# Minibinder mutations against an Actinomycetes response regulatory domain

An arginine on a helix of the target, met by acidic side chains from the binder, was the most distinctive residue of this site. The target was a response regulatory domain-containing protein from Actinomycetes, and the starting design was a 64-residue minibinder. All structures and binding changes described here were computed, and none was confirmed by measurement.

Target sequence: MEIMVLQFGRLRCLIVDDSPRFSDTARRLLERQGITVVGTASNTADAVRSAAELQPDVILVDVELGAESGFELAERLDEDAFPAAVILISTHAEQDLADLIAGSPAVGFVSKSELSSEAIRDLLGAGDGTEGEPVAPVSGPRGR

Starting binder: SPIEAKLKTPSDRDLFRVAEQLKGRVDDAKRRGGSTAQPYEMLELIAEELAEDPEVQRFVRSIL

Co-folded model of the target and the binder:
Amino acid sequence: MEIMVLQFGRLRCLIVDDSPRFSDTARRLLERQGITVVGTASNTADAVRSAAELQPDVILVDVELGAESGFELAERLDEDAFPAAVILISTHAEQDLADLIAGSPAVGFVSKSELSSEAIRDLLGAGDGTEGEPVAPVSGPRGR
Amino acid sequence: SPIEAKLKTPSDRDLFRVAEQLKGRVDDAKRRGGSTAQPYEMLELIAEELAEDPEVQRFVRSIL
Repeated sequence: MEIMVLQFGRLRCLIVDDSPRFSDTARRLLERQGITVVGTASNTADAVRSAAELQPDVILVDVELGAESGFELAERLDEDAFPAAVILISTHAEQDLADLIAGSPAVGFVSKSELSSEAIRDLLGAGDGTEGEPVAPVSGPRGR
Repeated sequence: SPIEAKLKTPSDRDLFRVAEQLKGRVDDAKRRGGSTAQPYEMLELIAEELAEDPEVQRFVRSIL
């Protein structure tokens, strides 16, 4: 008997940002919107450790991590073959960072003021394309 | 800029800049008759994080 693999669980997110107040704000926002924030990290070393330990589905990476670069973190996560998708975030507009974003292995970019579960899901392709959707319940467990 | 000068950490200044950007989105949505629900949701959470400075608190709540 084949076991049905359930992939309808909440996305698991790691936030990498050196601003504790922003990380807490983002965690509370995303959890209200149905994303589980499994952890936060404030620097590259902690981010790599947490990604390995917590195995998130998505990692939000601030492009400015104090003295460190979020672009370099995205490259390191890709080189180390972490399976999580990386989304870059910043207070800067995407167009101001366009060349760096285009050269990055990250799957996309979201301005911090536009961060939402919808923005994350759109970049991951998880939206299903249902237009104008109220949140229609995905049918629960397959019935009979 | 007097409000930004009172913010003591890069984390506070970064969060305040996000709030300013959200205010711009609220103003733009009001001008166009669009939804303000998403920017207000985040602004309320920012206000809770910045509650320690009365002037910063008043600014953020003035947008709500």

That arginine, target Arg21, formed salt bridges with binder Asp12 and Glu52. Along the binder's second helix, Ser11 hydrogen-bonded to target Ser19, Asp14 paired with target Lys112, and Leu15 lay against target Arg21 and Phe22. Binder Val18, Gln21, Leu22 and Arg25 gathered around the target loop containing Ser113. The binder's third helix ran along the helical target surface from Phe22 to Gln33.

A script chose the mutations. Each candidate was built from the best design so far, called the reference, and compared with it.

## Gln38→Ile/Glu49→Tyr

In silico, the affinity of Gln38→Ile/Glu49→Tyr declined sharply relative to the reference. Both positions lay in the third helix, and position 38 made no steady target contact in either form. Tyr49 traded the glutamate's salt bridge with target Arg28 for a hydrogen bond to target Asp24 and packing against target Arg21. Binder Met42 also lost touch with target Phe22 and Thr25. The decline could not be assigned to either mutation alone.

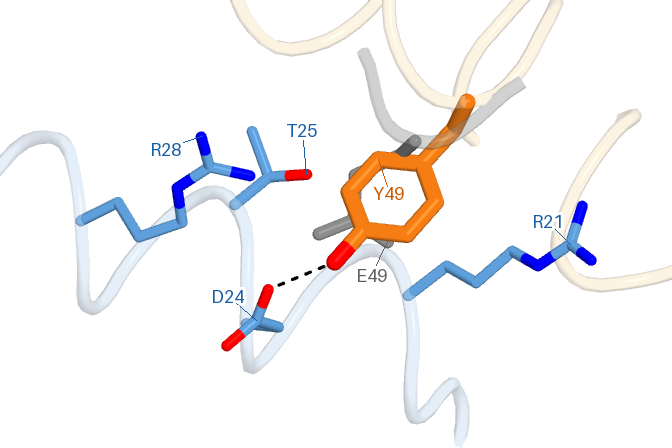
Glu49→Tyr, with the old side chain in gray, the new one in orange, and target Arg21, Asp24, Thr25 and Arg28 in blue. Dashes in these pictures mark polar contacts in a single prediction; only those that persist from model to model count as bonds in the text.

## Leu45→Gly

The predicted outcome of Leu45→Gly was a strongly destabilized complex. From the third helix, Leu45 had rested against target Arg28, Leu29 and Arg32, and without it the binder could not be placed reliably. Glycine offers no side chain to cover a leucine or the aliphatic stems of arginines, and it also weakens helices, so either effect may have contributed.

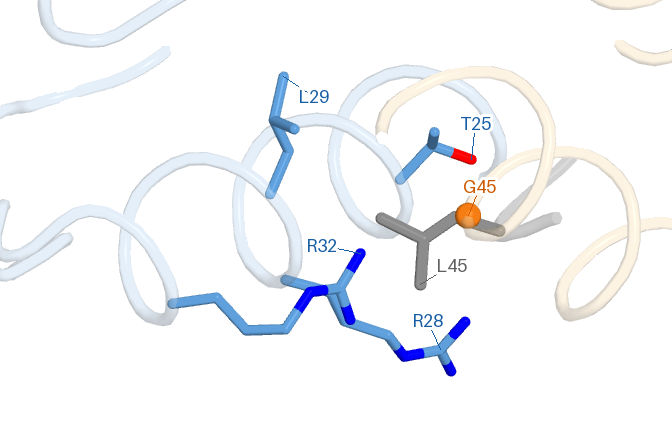
Leu45→Gly beside target Thr25, Arg28, Leu29 and Arg32.

## Leu22→Tyr/Met42→Ser

After Leu22→Tyr/Met42→Ser, the binder was expected to show a large loss in affinity. Leu22 in the second helix had touched target Ser113, while Met42 in the third had covered target Phe22, Thr25 and Leu29. No dependable bound arrangement emerged. Tyrosine may have crowded the target loop, or serine may have left a hydrophobic patch uncovered.

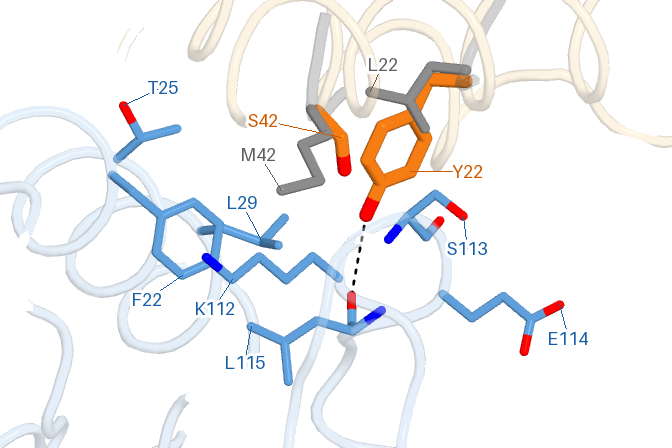
Leu22→Tyr/Met42→Ser with target Phe22, Thr25, Leu29 and Lys112 through Leu115.

## Leu22→Gln

Computed affinity for Leu22→Gln fell below that of the reference. Glutamine replaced the leucine's packing against target Ser113 with a hydrogen bond to that residue's backbone, and binder Met42 slipped off target Phe22 and Thr25. An amide must shed water to enter an interface, and the new bond plausibly failed to repay that cost.

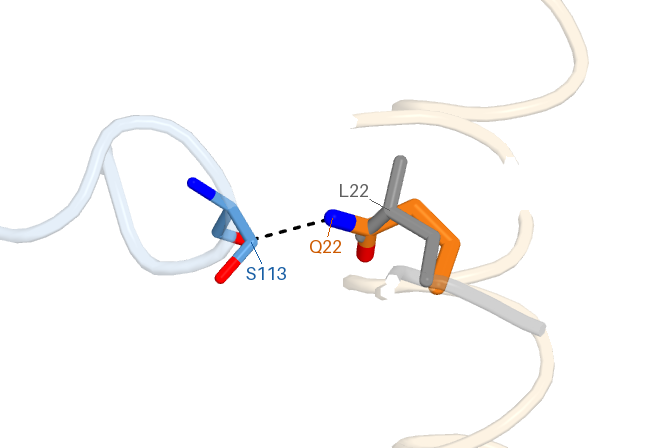
Leu22→Gln next to target Ser113.

## Glu49→Ile

As modelled, Glu49→Ile left the stability of the complex about unchanged, and the starting design remained the reference. Isoleucine lay against target Arg21, Asp24, Thr25 and Arg28, giving up the salt bridge to Arg28 but removing a negative charge near Asp24. Binder Glu48 gained a salt bridge with target Arg32, while binder Met42 lost its packing. These changes may have offset one another, suggesting that charge was dispensable at position 49.

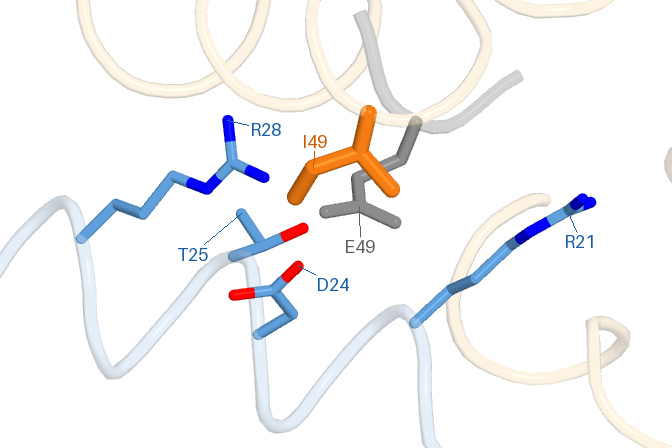
Glu49→Ile among target Arg21, Asp24, Thr25 and Arg28.

## Leu15→Phe/Leu22→Ala

With Leu15→Phe/Leu22→Ala, both in the second helix, the binder showed a steep loss in predicted affinity. Phe15 kept the leucine's contacts with target Arg21 and Phe22 and reached target Thr25, but Ala22 hardly met target Ser113. Binder Met42 lost its packing as well. The ring may have been too bulky or the alanine too short, and this candidate could not separate the two.

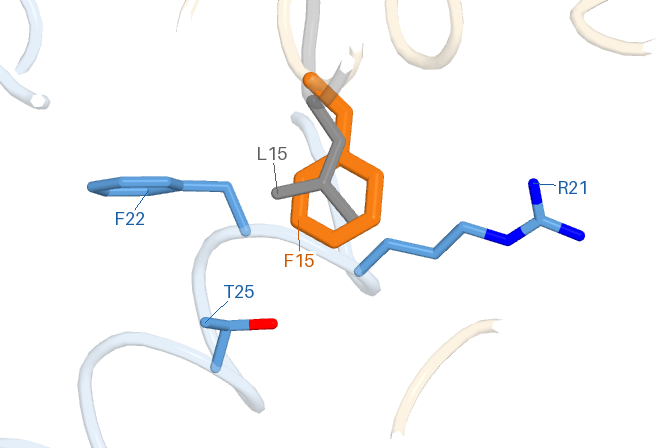
Leu15→Phe facing target Arg21, Phe22 and Thr25.

## Leu15→Asp/Glu52→Thr

In silico, the Leu15→Asp/Glu52→Thr candidate bound less well than the reference. Asp15 formed a salt bridge with target Arg21 but gave up the leucine's packing there and on target Phe22. In the loop after the third helix, Thr52 only grazed target Arg21, with which the glutamate had paired. In effect, a salt bridge was relocated while nonpolar contact was lost, which could explain the decline.

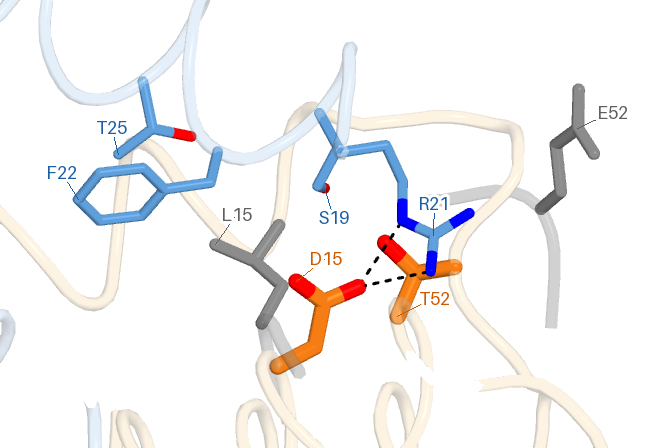
Leu15→Asp/Glu52→Thr with target Ser19, Arg21, Phe22 and Thr25.

## Pro39→Ile

The predicted outcome of Pro39→Ile was a greatly stabilized complex, and this candidate became the reference. Neither residue made steady contact with the target. Proline lacks a backbone amide hydrogen and restricts helical geometry, so replacing it may have let the third helix settle differently. Elsewhere, binder Ser11 gained packing against target Arg21, binder Glu49 formed a salt bridge with the same arginine, and binder Leu15 reached target Thr25. Binder Met42 again left target Phe22 and Thr25, so that loss alone was a poor explanation for the earlier declines.

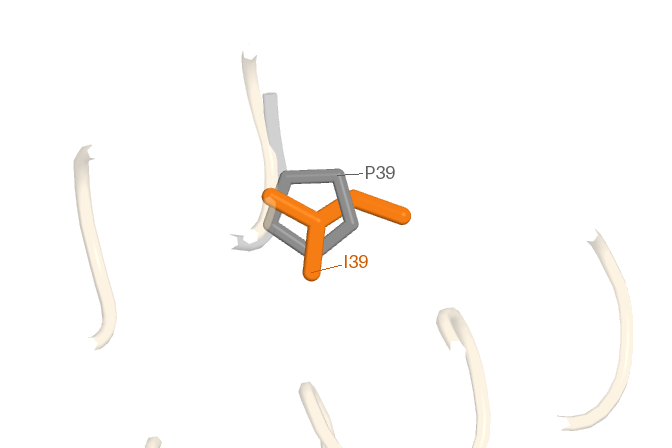
Pro39→Ile, with no target residue close enough to be drawn.

## Ile46→Phe/Glu49→His

After Ile46→Phe/Glu49→His, a large loss in affinity was predicted relative to the new reference. Phe46, in the third helix, leaned on target Thr25, which isoleucine had only brushed. His49 hydrogen-bonded to target Asp24 but lost the glutamate's hold on target Arg21. Binder Ser11 also let go of that arginine, and binder Leu15 left target Thr25. Together, the mutations appeared to undo the contacts that had arrived with Ile39.

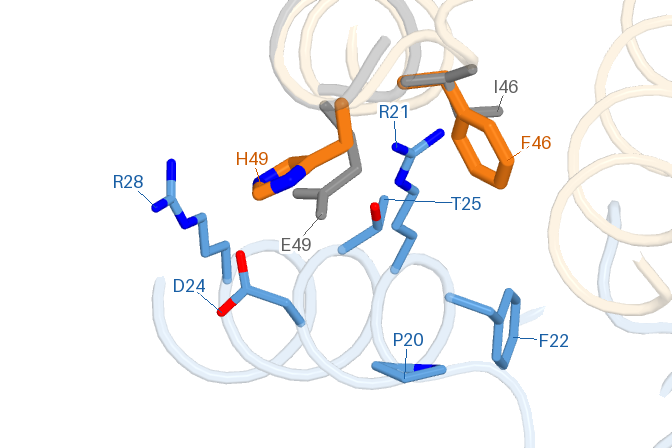
Ile46→Phe/Glu49→His near target Arg21, Asp24, Thr25 and Arg28.

## Ser11→His/Asp14→His

Modelled affinity for Ser11→His/Asp14→His, both in the second helix, dropped far below the reference. Ser11 had hydrogen-bonded to target Ser19 and the backbone of target Arg21, whereas His11 found no lasting partner. Asp14 had only skimmed the target in this reference, and His14 bonded to the backbone of target Thr91 and Ala93. The whole binder sat differently, perhaps because a ring could not fit where serine had.

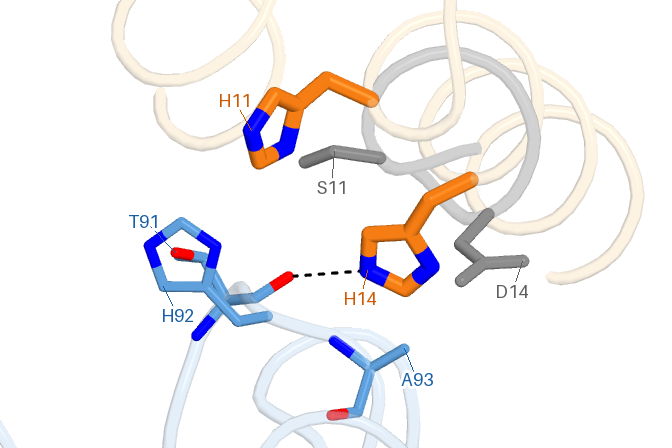
Ser11→His/Asp14→His with target Thr91, His92 and Ala93, the old binder laid onto the new pose.

## Gln38→Leu

Gln38→Leu was computed to destabilize the complex. The glutamine had made glancing contact with target Ser116 and Glu118, and leucine made equally faint contact with target Gln33. Binder Ser11 and Glu49 both lost packing against target Arg21, so the effect may have been indirect, through a shift in how the helices sat.

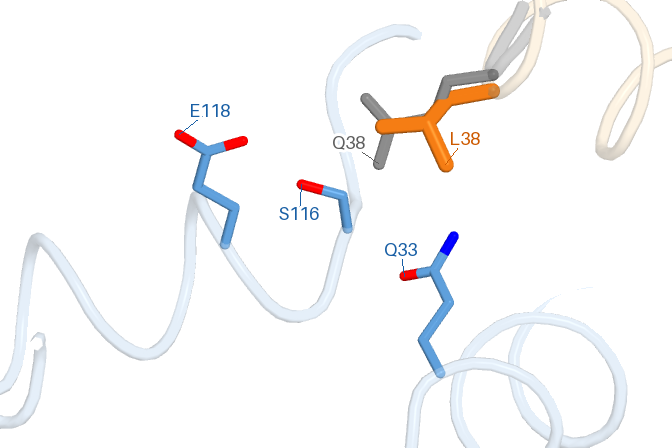
Gln38→Leu with target Gln33, Ser116 and Glu118.

## Glu4→Leu

After Glu4→Leu, the binder was expected to bind far more weakly than the reference. Position 4 lay in the first helix, with no steady target contact before or after. Binder Arg17 lost packing against target Thr91, as did binder Glu49 against target Arg21, but these remote changes did not readily explain so large a loss.

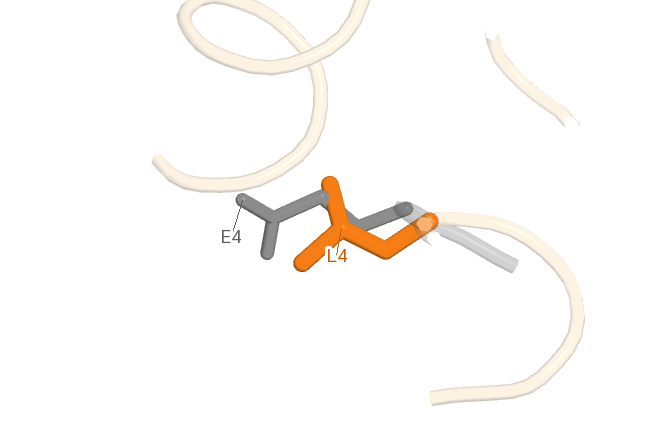
Glu4→Leu, with no target residue near enough to appear.

## Leu45→Lys

In silico, affinity declined steeply with Leu45→Lys. The reference leucine had covered target Arg28 and Leu29, and the lysine variant yielded no trustworthy placement. A positive charge probably suited this arginine-flanked patch poorly. Taken with the glycine result, this suggested a need for nonpolar bulk at position 45.

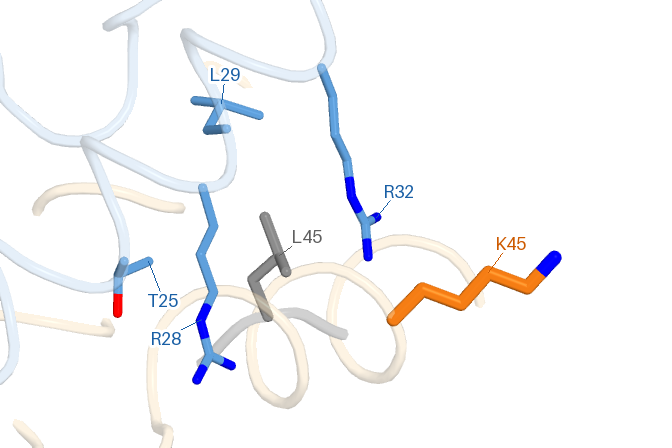
Leu45→Lys laid onto the earlier design's pose, beside target Thr25, Arg28, Leu29 and Arg32.

## Gln38→Glu

The modelled outcome of Gln38→Glu was a less stable complex. The faint contacts with target Ser116 and Glu118 disappeared, with no changes elsewhere. Repulsion from target Glu118 was possible, but uncharged leucine had also fared worse, so the broader inference was that a neutral polar side chain suited this edge of the site.

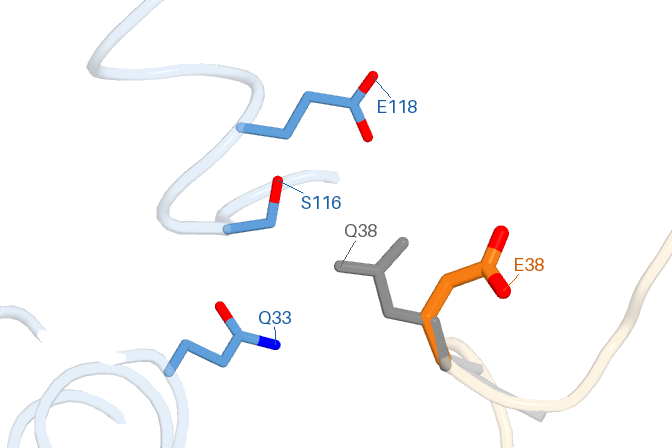
Gln38→Glu with target Gln33, Ser116 and Glu118.

## Arg17→Met

With Arg17→Met in its second helix, the binder showed a large loss in predicted affinity. Methionine touched target Thr91 as arginine had, and binder Gln38 gained a hydrogen bond to target Ser116. However, binder Leu15 left target Thr25, and binder Glu49 lost its salt bridge with target Arg21. The local contact did not explain the result, though those more distant losses may have contributed.

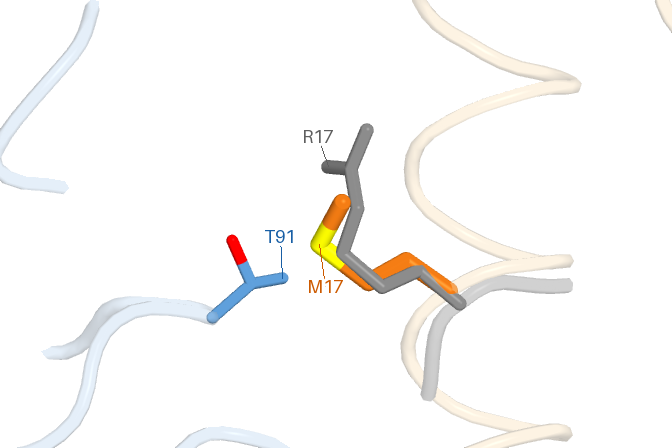
Arg17→Met next to target Thr91.

## Asp14→Glu

Computed affinity for Asp14→Glu improved over the reference, and the mutation was carried forward alongside Ile39. Where aspartate had scarcely reached target Ser19 and Thr91, glutamate lay against Thr91 and restored the salt bridge with target Lys112 seen in the starting design. The extra methylene probably supplied the necessary reach. That apparently outweighed both the nearby negative charges of target Asp17 and Asp62 and the loss of contact between binder Arg17 and target Thr91.

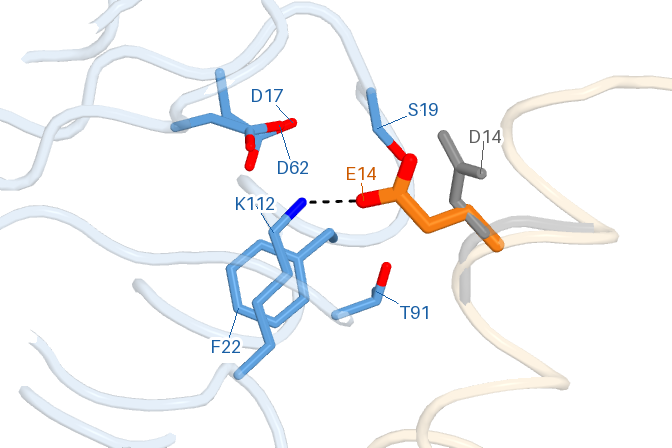
Asp14→Glu among target Asp17, Ser19, Asp62, Thr91 and Lys112.

## Ser11→Glu/Met42→Phe

Ser11→Glu/Met42→Phe was predicted to destabilize the complex severely. Glu11 touched target Pro20 but lost the serine's hydrogen bonds to target Ser19 and the Arg21 backbone. Phe42 kept contact with target Leu29 and exchanged target Phe22 for Thr25 and Ser113, while binder Leu15 withdrew from target Thr25. Losing the closely fitted serine was a plausible cause, although neither mutation was tested alone.

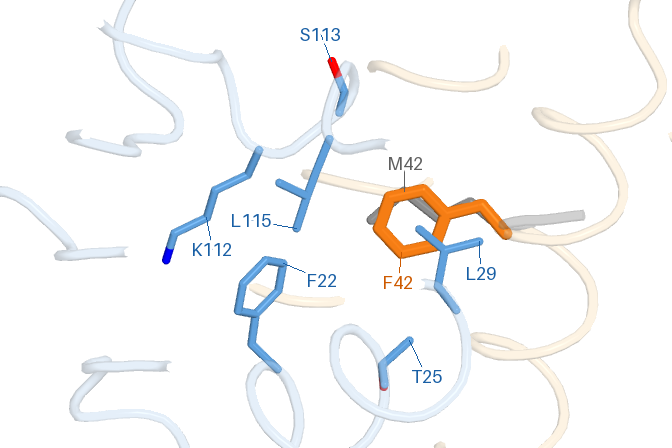
Met42→Phe with target Phe22, Thr25, Leu29 and Ser113.

## Asp12→Asn/Glu52→Leu

After Asp12→Asn/Glu52→Leu, expected affinity was far below the reference. Both acids had formed salt bridges with target Arg21. Asn12, in the second helix, offered a hydrogen bond instead, and Leu52 in the loop made no steady contact. Binder Ser11 also lost its hydrogen bonds to the target. New packing elsewhere, including binder Val18 against target Phe22, did not compensate, which suggested that charge pairing around the arginine helped anchor this end of the interface.

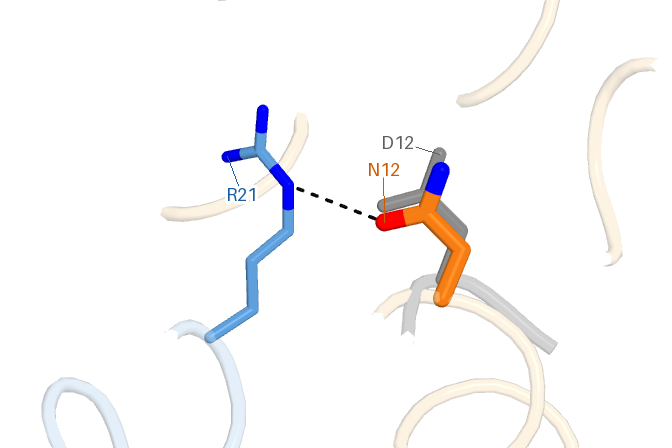
Asp12→Asn beside target Arg21.

## Met42→Phe/Asp53→Tyr

In silico, the affinity of Met42→Phe/Asp53→Tyr improved, and this candidate became the reference. Phe42 again spanned target Thr25 and Leu29 on the helix and Ser113 on the loop, a reach that may have suited a broad aromatic ring. In the binder's loop, Tyr53 just brushed target Arg21, where aspartate had made no steady contact. Neither mutation could take sole credit. Because Phe42 was compatible with a gain here, Glu11 became the likelier liability in the earlier pairing.

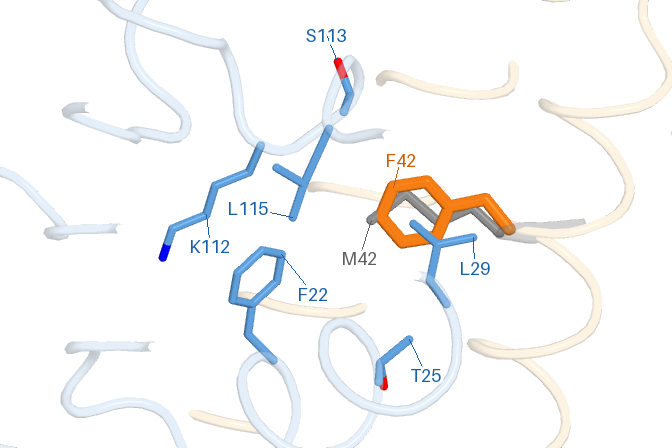
Met42→Phe among target Phe22, Thr25, Leu29, Lys112, Ser113 and Leu115.

## The final design

The best design carried Asp14→Glu/Pro39→Ile/Met42→Phe/Asp53→Tyr. It was predicted to bind far better than the starting design, and its interface was modelled with confidence.

Final binder: SPIEAKLKTPSDRELFRVAEQLKGRVDDAKRRGGSTAQIYEFLELIAEELAEYPEVQRFVRSIL

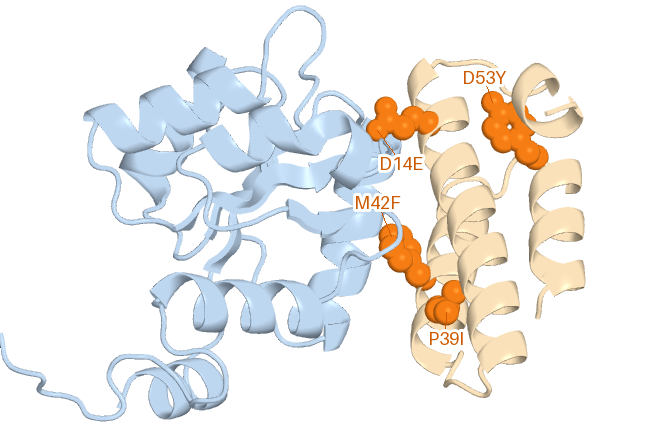
The whole final complex, with the target in pale blue, the binder in pale orange and the side chains that differ from the start as orange spheres.

## What the target wanted from a binder

The predictions favored acidic side chains around target Arg21, particularly binder Asp12 and Glu52, together with a small hydrogen-bonding serine at position 11. Binder Glu49 joined that group, although isoleucine was tolerated there in the starting design. At position 14, glutamate was preferred to aspartate, probably for its reach toward target Lys112.

Nonpolar contact was favored from binder Leu15 against target Arg21, Phe22 and Thr25, from binder Leu22 against target Ser113, and especially from binder Leu45 against target Arg28, Leu29 and Arg32. Binder Phe42, introduced with Tyr53, linked the target's helix and loop. Binder Val18, Gln21, Arg25, Glu41 and Glu48 also lined the interface but were never varied. The largest predicted gain came from isoleucine in place of proline at position 39, which had no steady target contact.

The predictions disfavored glycine or lysine at binder position 45 and glutamine at 22, as well as paired mutations that enlarged Ser11, replaced Leu15 or neutralized Asp12 and Glu52. They also disfavored every replacement tried for binder Glu4, Arg17 and Gln38, so having little contact with the target did not make a position free to change.